The starting design is an 80-residue helical minibinder that lays its first and third helices against its target, a head-tail joining protein.

Target sequence: MSTISRLYTTTISNTRQVWSGNLSSDTAVGSFSGHVQQARPELAESLGETWSKVFSIWCAVGTDVSEGDKLTIASGNYAGTYHVQQIQKNAVGINAHLELVVTLVP

Starting binder sequence: SKEVQQRAFEILDFIIDVIFDYGGKLSLEQLRYYRKIVKMIIQYAEDNSDEASDSNFYYLKFPANALLPLIEKFIEKKQQ

Predicted complex (target, then binder):
Amino acid sequence: MSTISRLYTTTISNTRQVWSGNLSSDTAVGSFSGHVQQARPELAESLGETWSKVFSIWCAVGTDVSEGDKLTIASGNYAGTYHVQQIQKNAVGINAHLELVVTLVP
Amino acid sequence: SKEVQQRAFEILDFIIDVIFDYGGKLSLEQLRYYRKIVKMIIQYAEDNSDEASDSNFYYLKFPANALLPLIEKFIEKKQQ
């Protein structure tokens, strides 16, 4: 467990759409810990989104998360529901992490 | 400048552990000292970033920004 992961103090719930034939259902994937900050403005530009709605979440490498997943934060300054737009893995060095670029859902 | 960036990461890692292990026991002076160092790391990252190639400095700035509010909470507790 890396020192940087001690900063991951926000509990985040993950729901994933799972397909069986032509039908889909929202399946709870589980919870993980992360840290949320406003995304860099260039990430919002690349997504074509208003900057105020785009966030970055750092979490442990190996977290069960995929593009398209729905993330829920129950309380605090970042309470809300988010869609995962991009996942970047930074596995080199002592500060290895996943960075999730997410958009806030109305 | 990669040597300086790596040393800044090592300092952040040290401060993270100190704050999580001993934050409630640190004096107000010690907490303010660590806050100053974290702010200097943030400023260093900002001074050395540019829009095209700042990913290495971003990786320093993000955890520093995560740590700073935790230190501020301990400072607030000591002032009450």
């Amino acid at each position: 467990m890396s020192t940087i992961s001690r900063l991951y103090t926000t509990t985040i719930s993950n729901t994933r759409q799972v397909w069986s034939g032509n039908l889909s259902s929202d399946t709870a994937v589980g919870s993980f810990s992360g840290h949320v900050q406003q995304a860099r403005p260039e990430l919002a530009e690349s997504l074509g989104e208003t900057w105020s709605k785009v966030f970055s979440i750092w979490c442990a490498v190996g977290t069960d998360v995929s593009e398209g997943d729905k993330l829920t934060i129950a309380s605090g300054n970042y309470a809300g529901t988010y869609h995962v737009q991009q996942i970047q893995k930074n596995a080199v060095g002592i500060n290895a992490h996943l960075e999730l670029v997410v958009t806030l859902v109305p | 400048s990669k040597e300086v960036q790596q040393r800044a990461f090592e300092i952040l890692d040290f401060i993270i552990d100190v704050i999580f292990d001993y934050g409630g026991k640190l004096s107000l002076e010690q907490l303010r000292y660590y806050r100053k160092i974290v702010k200097m790391i943030i400023q260093y990252a900002e001074d050395n970033s540019d829009e095209a190639s700042d990913s290495n400095f971003y990786y320093l700035k993000f955890p520093a920004n995560a740590l700073l509010p935790l230190i501020e909470k301990f400072i607030e507790k000591k002032q009450q």

All structures and outcomes here are computed predictions, and none has been measured in an experiment.

From the binder's first helix, D13, I16 and F20 lie along the target helix carrying T3, R6 and L7. Binder D17 and D21 form salt bridges with target R6, and binder F9 reaches target loop residue N95. From the third helix, Y58, Y59, F62 and P63 gather around W58 on a target strand, while A66 and L67 meet target L7.

The first mutant changes P to G at position 63, where proline rests against target I4 and W58. It ranks higher and becomes the current lead. Glycine only grazes target I4 and L7, and the binder shifts: its F9 and L12 settle onto target I4, while hydrogen bonds to target Q37 and E99 disappear. Removing a rigid ring from the helix may allow a better fit overall.

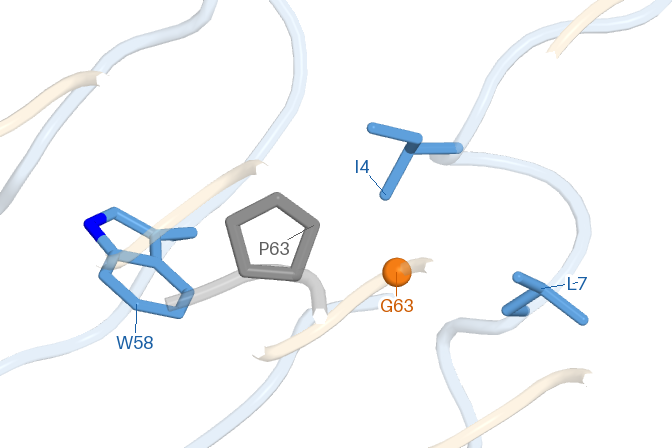
P to G at position 63, with the old side chain in gray, the new residue in orange and target I4, L7 and W58 in blue. Dashes in these pictures mark polar contacts in a single prediction; the text follows the consensus of the predictions, so the two can differ.

In the first helix, F to L at position 9 replaces a ring that contacts target I4, V92 and N95. The change is predicted to be harmful. Leucine scarcely reaches N95, and binder D13 loses a hydrogen bond to that residue. The smaller side chain probably cannot span the gap between the target's helix and loop.

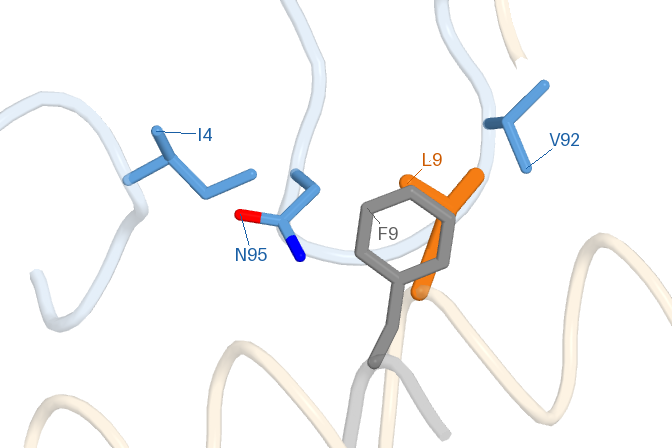
F to L at position 9, beside target I4, V92 and N95.

The next mutant combines I to L at position 41, Y to H at position 58, F to M at position 62 and A to V at position 66. Binder I41, in the second helix, has no lasting target contact. Y58 touches target R40 and W58, F62 touches target I4, L7, Y8, H35 and W58, and A66 touches target L7.

The modelled interface improves, and all four changes join the current lead. L41 remains off the interface, H58 keeps target R40, M62 keeps target H35 and W58, and V66 adds target H35. Binder N56 gains hydrogen bonds to target N90 and N95. Trimming the large aromatics may seat the third helix better, though this mutant cannot assign credit to any one change.

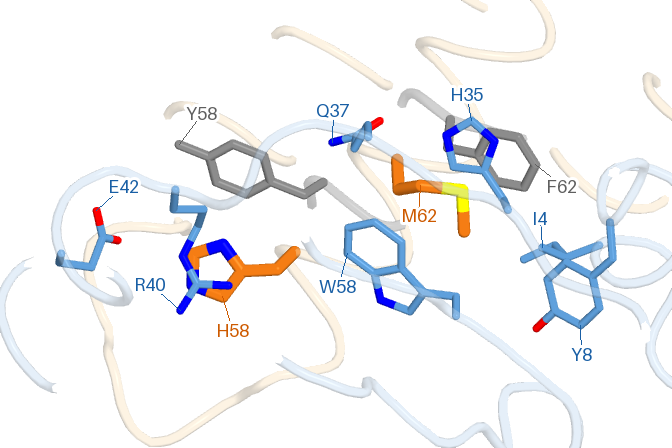
F to M at position 62 and Y to H at position 58, with target residues including H35, R40 and W58.

F to L at position 9 is tried on this new background, where the ring lies against target I4 and N95. The mutant ranks lower. Leucine holds N95 but not I4, and binder N56 loses its hydrogen bond to N95, again suggesting that the ring's reach matters.

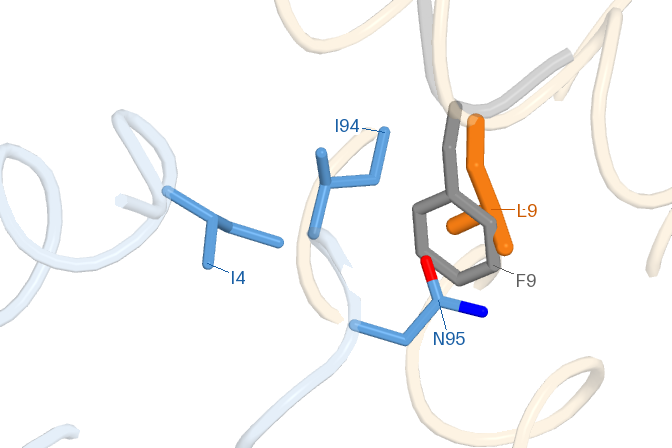
F to L at position 9, near target I4, I94 and N95.

D to A at position 13 replaces a residue that presses against target T3 and hydrogen bonds to it. The change is predicted to be helpful and is carried forward. Alanine contacts target I94 instead, and binder H58 gains a hydrogen bond to target R40. A methyl group plausibly suits the neighborhood of isoleucine better than a carboxylate, whose hydrogen bonds may not repay the cost of shedding water.

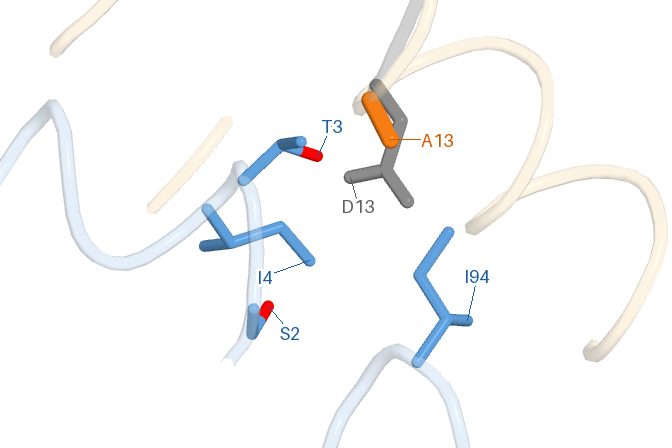
D to A at position 13, among target S2, T3, I4 and I94.

I to D at position 16 alters a side chain nestled among target I4, R6 and L7. The mutant ranks far below the current lead, and its position on the target cannot be reliably predicted. The likely cause is a charge placed in a hydrophobic patch, for which the nearby arginine seems not to compensate.

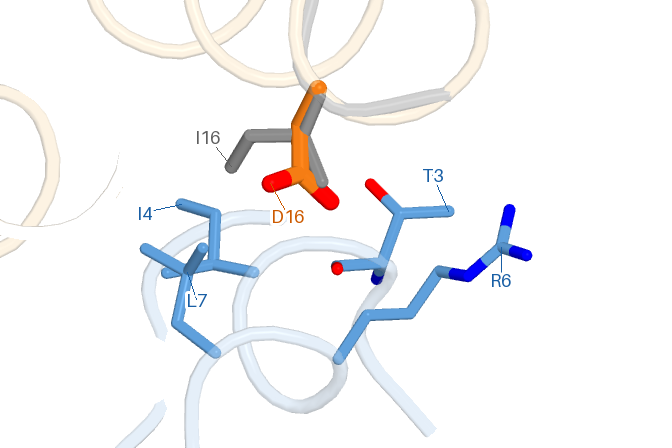
I to D at position 16, overlaid on the earlier design's pose with target T3, I4, R6 and L7.

In the third helix, H to F at position 58 exchanges a ring that both leans on target R40 and hydrogen bonds to it. The modelled interface deteriorates. Phenylalanine still lies against R40 but has no ring nitrogen to accept the bond, which probably explains the difference.

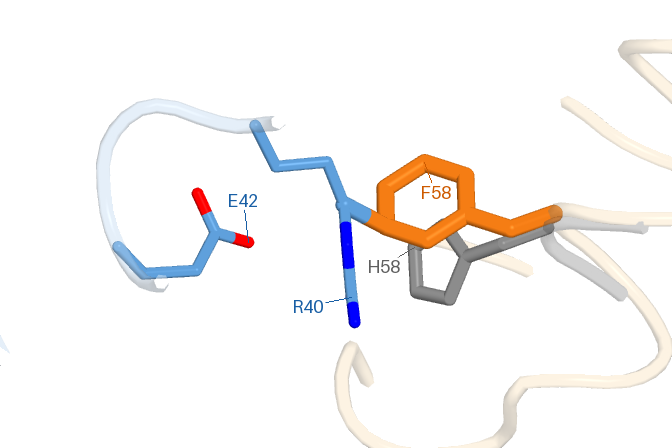
H to F at position 58, next to target R40 and E42.

Another mutant makes F to S at position 9, D to E at position 17, F to I at position 20 and D to W at position 21. Binder F9 contacts target I4 and N95, F20 covers target R6 and L7, and both aspartates pair with R6, with D17 also touching target T3. The set is predicted to be very harmful, and no dependable pose emerges. Losing aromatic packing and disturbing the charge pairs could both contribute.

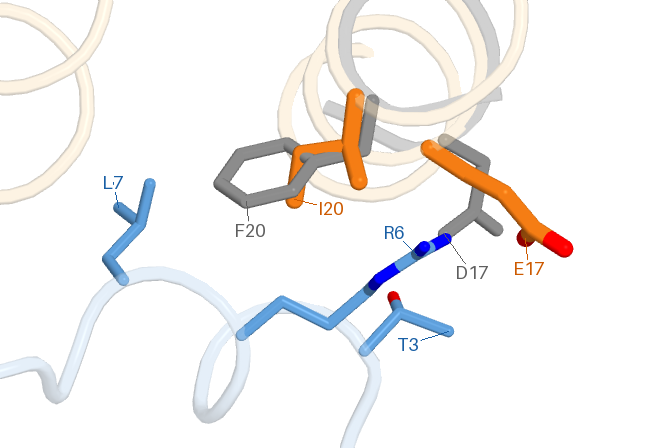
F to I at position 20 and D to E at position 17, placed on the earlier design's pose with target T3, R6 and L7.

E to K at position 51 reverses the charge of a binder loop residue that just brushes target E42. The change is predicted to be harmless, ranking about level, and is not kept. Lysine finds no steady partner, so this position is probably too peripheral for an opposite charge to help.

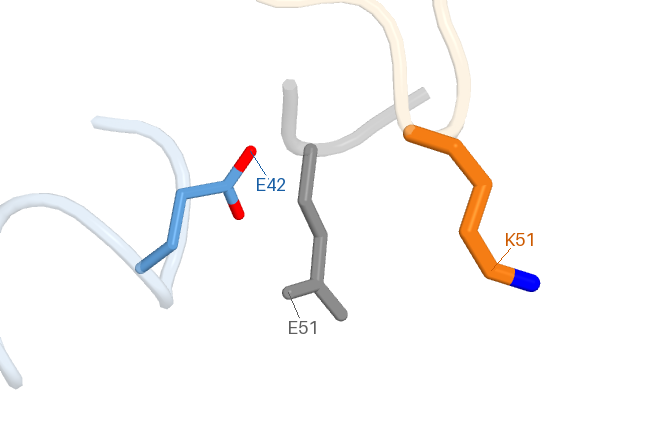
E to K at position 51, shown with target E42.

F to T at position 9 puts a small polar residue in place of the ring on target I4 and N95. This mutant ranks lower. Threonine touches target I94 and N95 and hydrogen bonds to the latter, but misses I4. Binder A13 also leaves I94, and binder H58 loses its bond to target R40. As with leucine, failing to reach I4 is a likely cost.

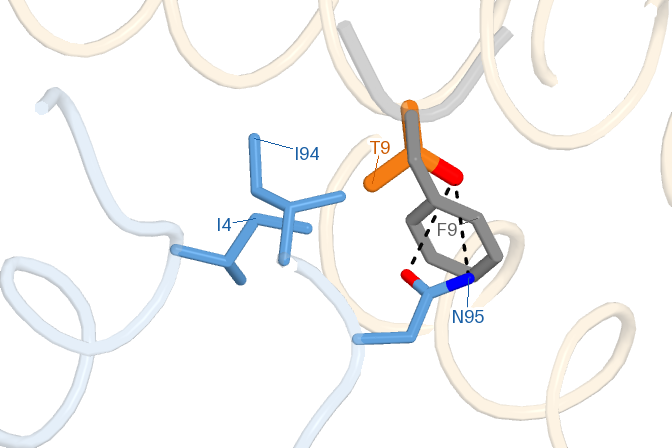
F to T at position 9, alongside target I4, I94 and N95.

M to F at position 62 restores the starting residue where methionine lies on target H35 and W58. The modelled interface deteriorates. The ring keeps those contacts and adds target Y8, but binder V66 comes off H35. Flexible methionine may share this surface with valine more easily, and it now has support independent of the changes it arrived with.

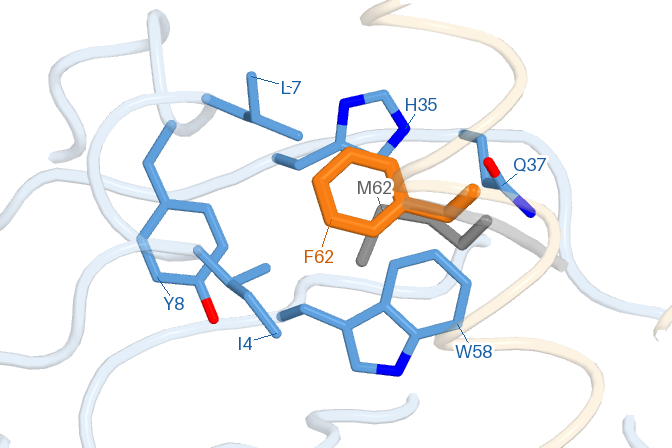
M to F at position 62, with target residues including Y8, H35 and W58.

Q to S at position 6, F to T at position 9, D to Q at position 21 and Y to V at position 59 come together. Binder Q6 skims target I94 and N95, F9 meets target I4 and N95, and D21 pairs with target R6. Y59 sits among target I4, W58, N95 and H97 and hydrogen bonds to target Y8.

The mutant ranks much lower, and the binder shifts. S6 has no stable contact, Q21 hardly reaches target R6, neither T9 nor V59 meets target I4, and the bond to target Y8 is gone. Threonine at position 9 is already unfavorable alone, and the other losses plausibly add to that.

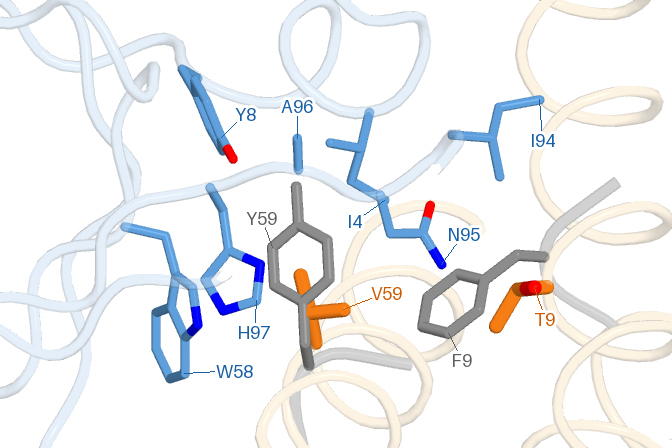
Y to V at position 59 and F to T at position 9, with target residues including I4, Y8, W58 and N95.

L to R at position 12 replaces a leucine resting on target I4. The change is predicted to be very harmful. The binder adopts a different pose, with arginine in only glancing contact with target H35, V36 and Y78. A long, charged side chain apparently cannot fit the hydrophobic site at I4.

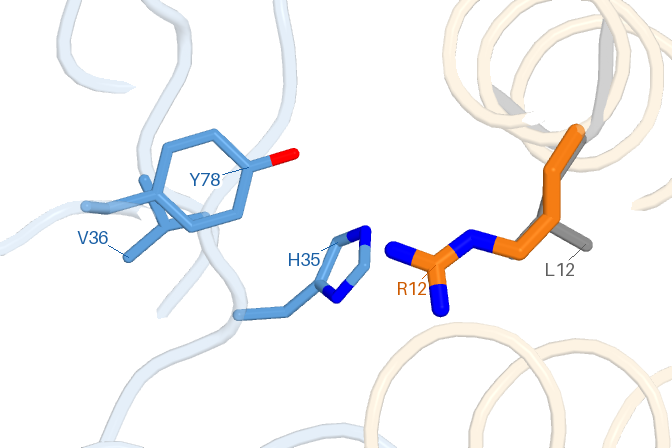
L to R at position 12, with the old binder overlaid on the new pose near target H35, V36 and Y78.

A further mutant carries F to W at position 20, N to S at position 56, H to D at position 58 and V to F at position 66. Binder F20 covers target R6 and L7, N56 hydrogen bonds to target N95, H58 bonds to target R40, and V66 touches target L7 and H35.

The modelled interface deteriorates sharply. D58 forms a salt bridge with target R40 and S56 bonds to target N90, but W20 loses target L7, F66 loses target H35, and binder I16 leaves target R6. The bulkier residues may spoil the packing, although the individual effects cannot be separated.

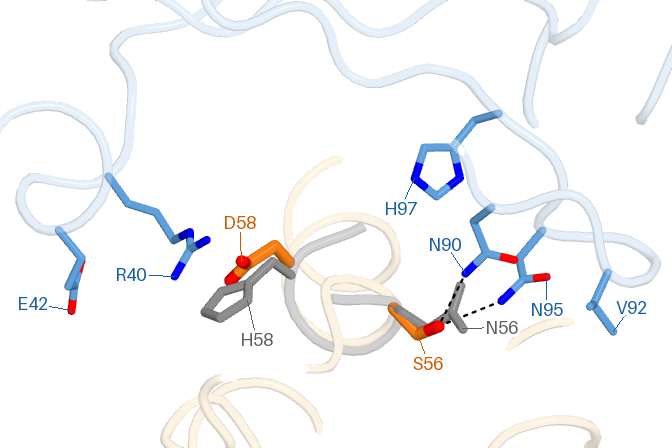
H to D at position 58 and N to S at position 56, with target residues including R40, N90 and N95.

Along the first helix, F to T at position 9 is combined with L to M at position 12, I to L at position 16 and D to T at position 17. Binder F9, L12 and I16 converge on target I4, while D17 touches target T3 and pairs with target R6. The mutant ranks far lower and has no trustworthy placement. Reshaping the cluster around I4 while removing a salt bridge may be too disruptive, even with two conservative changes in the set.

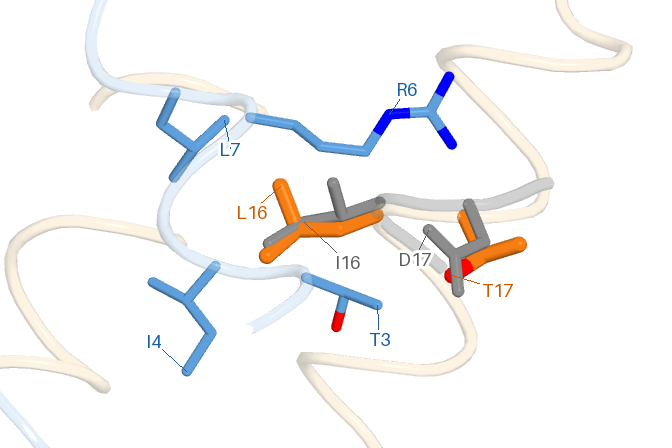
I to L at position 16 and D to T at position 17, superposed on the earlier design's pose with target T3, I4, R6 and L7.

G to N at position 63 adds a side chain where glycine lightly touches target L7. The change is predicted to be harmful. Asparagine contacts target I4 and L7 and hydrogen bonds to target Y8, while binder H58 gains contact with target W58 but loses its bond to target R40. The contacts alone do not clearly explain this, but with proline also ranking below glycine, the site may favor minimal bulk.

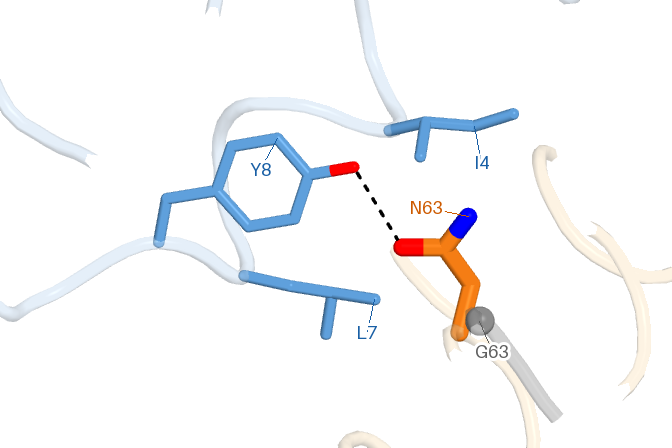
G to N at position 63, facing target I4, L7 and Y8.

The best design overall is the lead established by D to A at position 13, which also carries L41, H58, M62, G63 and V66. It ranks far higher than the start, and its interface is predicted with confidence.

Final binder sequence: SKEVQQRAFEILAFIIDVIFDYGGKLSLEQLRYYRKIVKMLIQYAEDNSDEASDSNFHYLKMGANVLLPLIEKFIEKKQQ

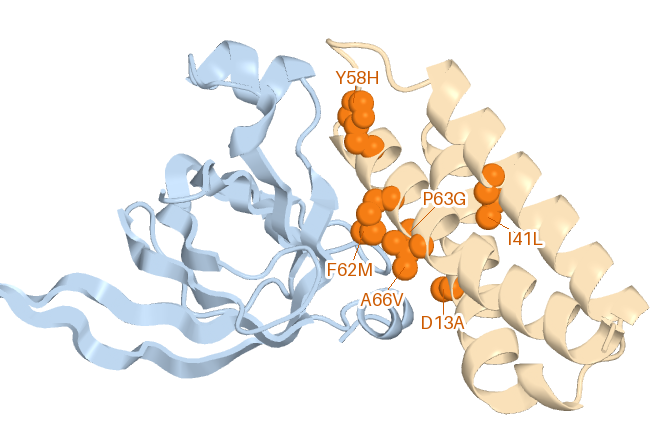
The whole final complex, with the target pale blue, the binder pale orange and side chains that differ from the start as orange spheres.

The predictions favor a binder that covers target I4 and L7 with hydrophobic side chains from its first helix. Single changes support phenylalanine at position 9, nonpolar residues at 12 and 16, and alanine over aspartate at 13. F20 and the acidic D17 and D21 surround target R6 and look worth keeping, though they are only altered in combinations.

On the third helix, the predictions favor a hydrogen-bonding histidine at 58 facing target R40, methionine at 62 over target H35 and W58, and glycine at 63. Polar N56, aromatic Y59 and compact V66 complete that face, on less direct evidence. The things to avoid are charge at 12 or 16, smaller residues at 9, phenylalanine at 58 or 62, and added bulk at 63. A new hydrogen bond or salt bridge does not by itself improve the modelled interface when established contacts are lost along the way.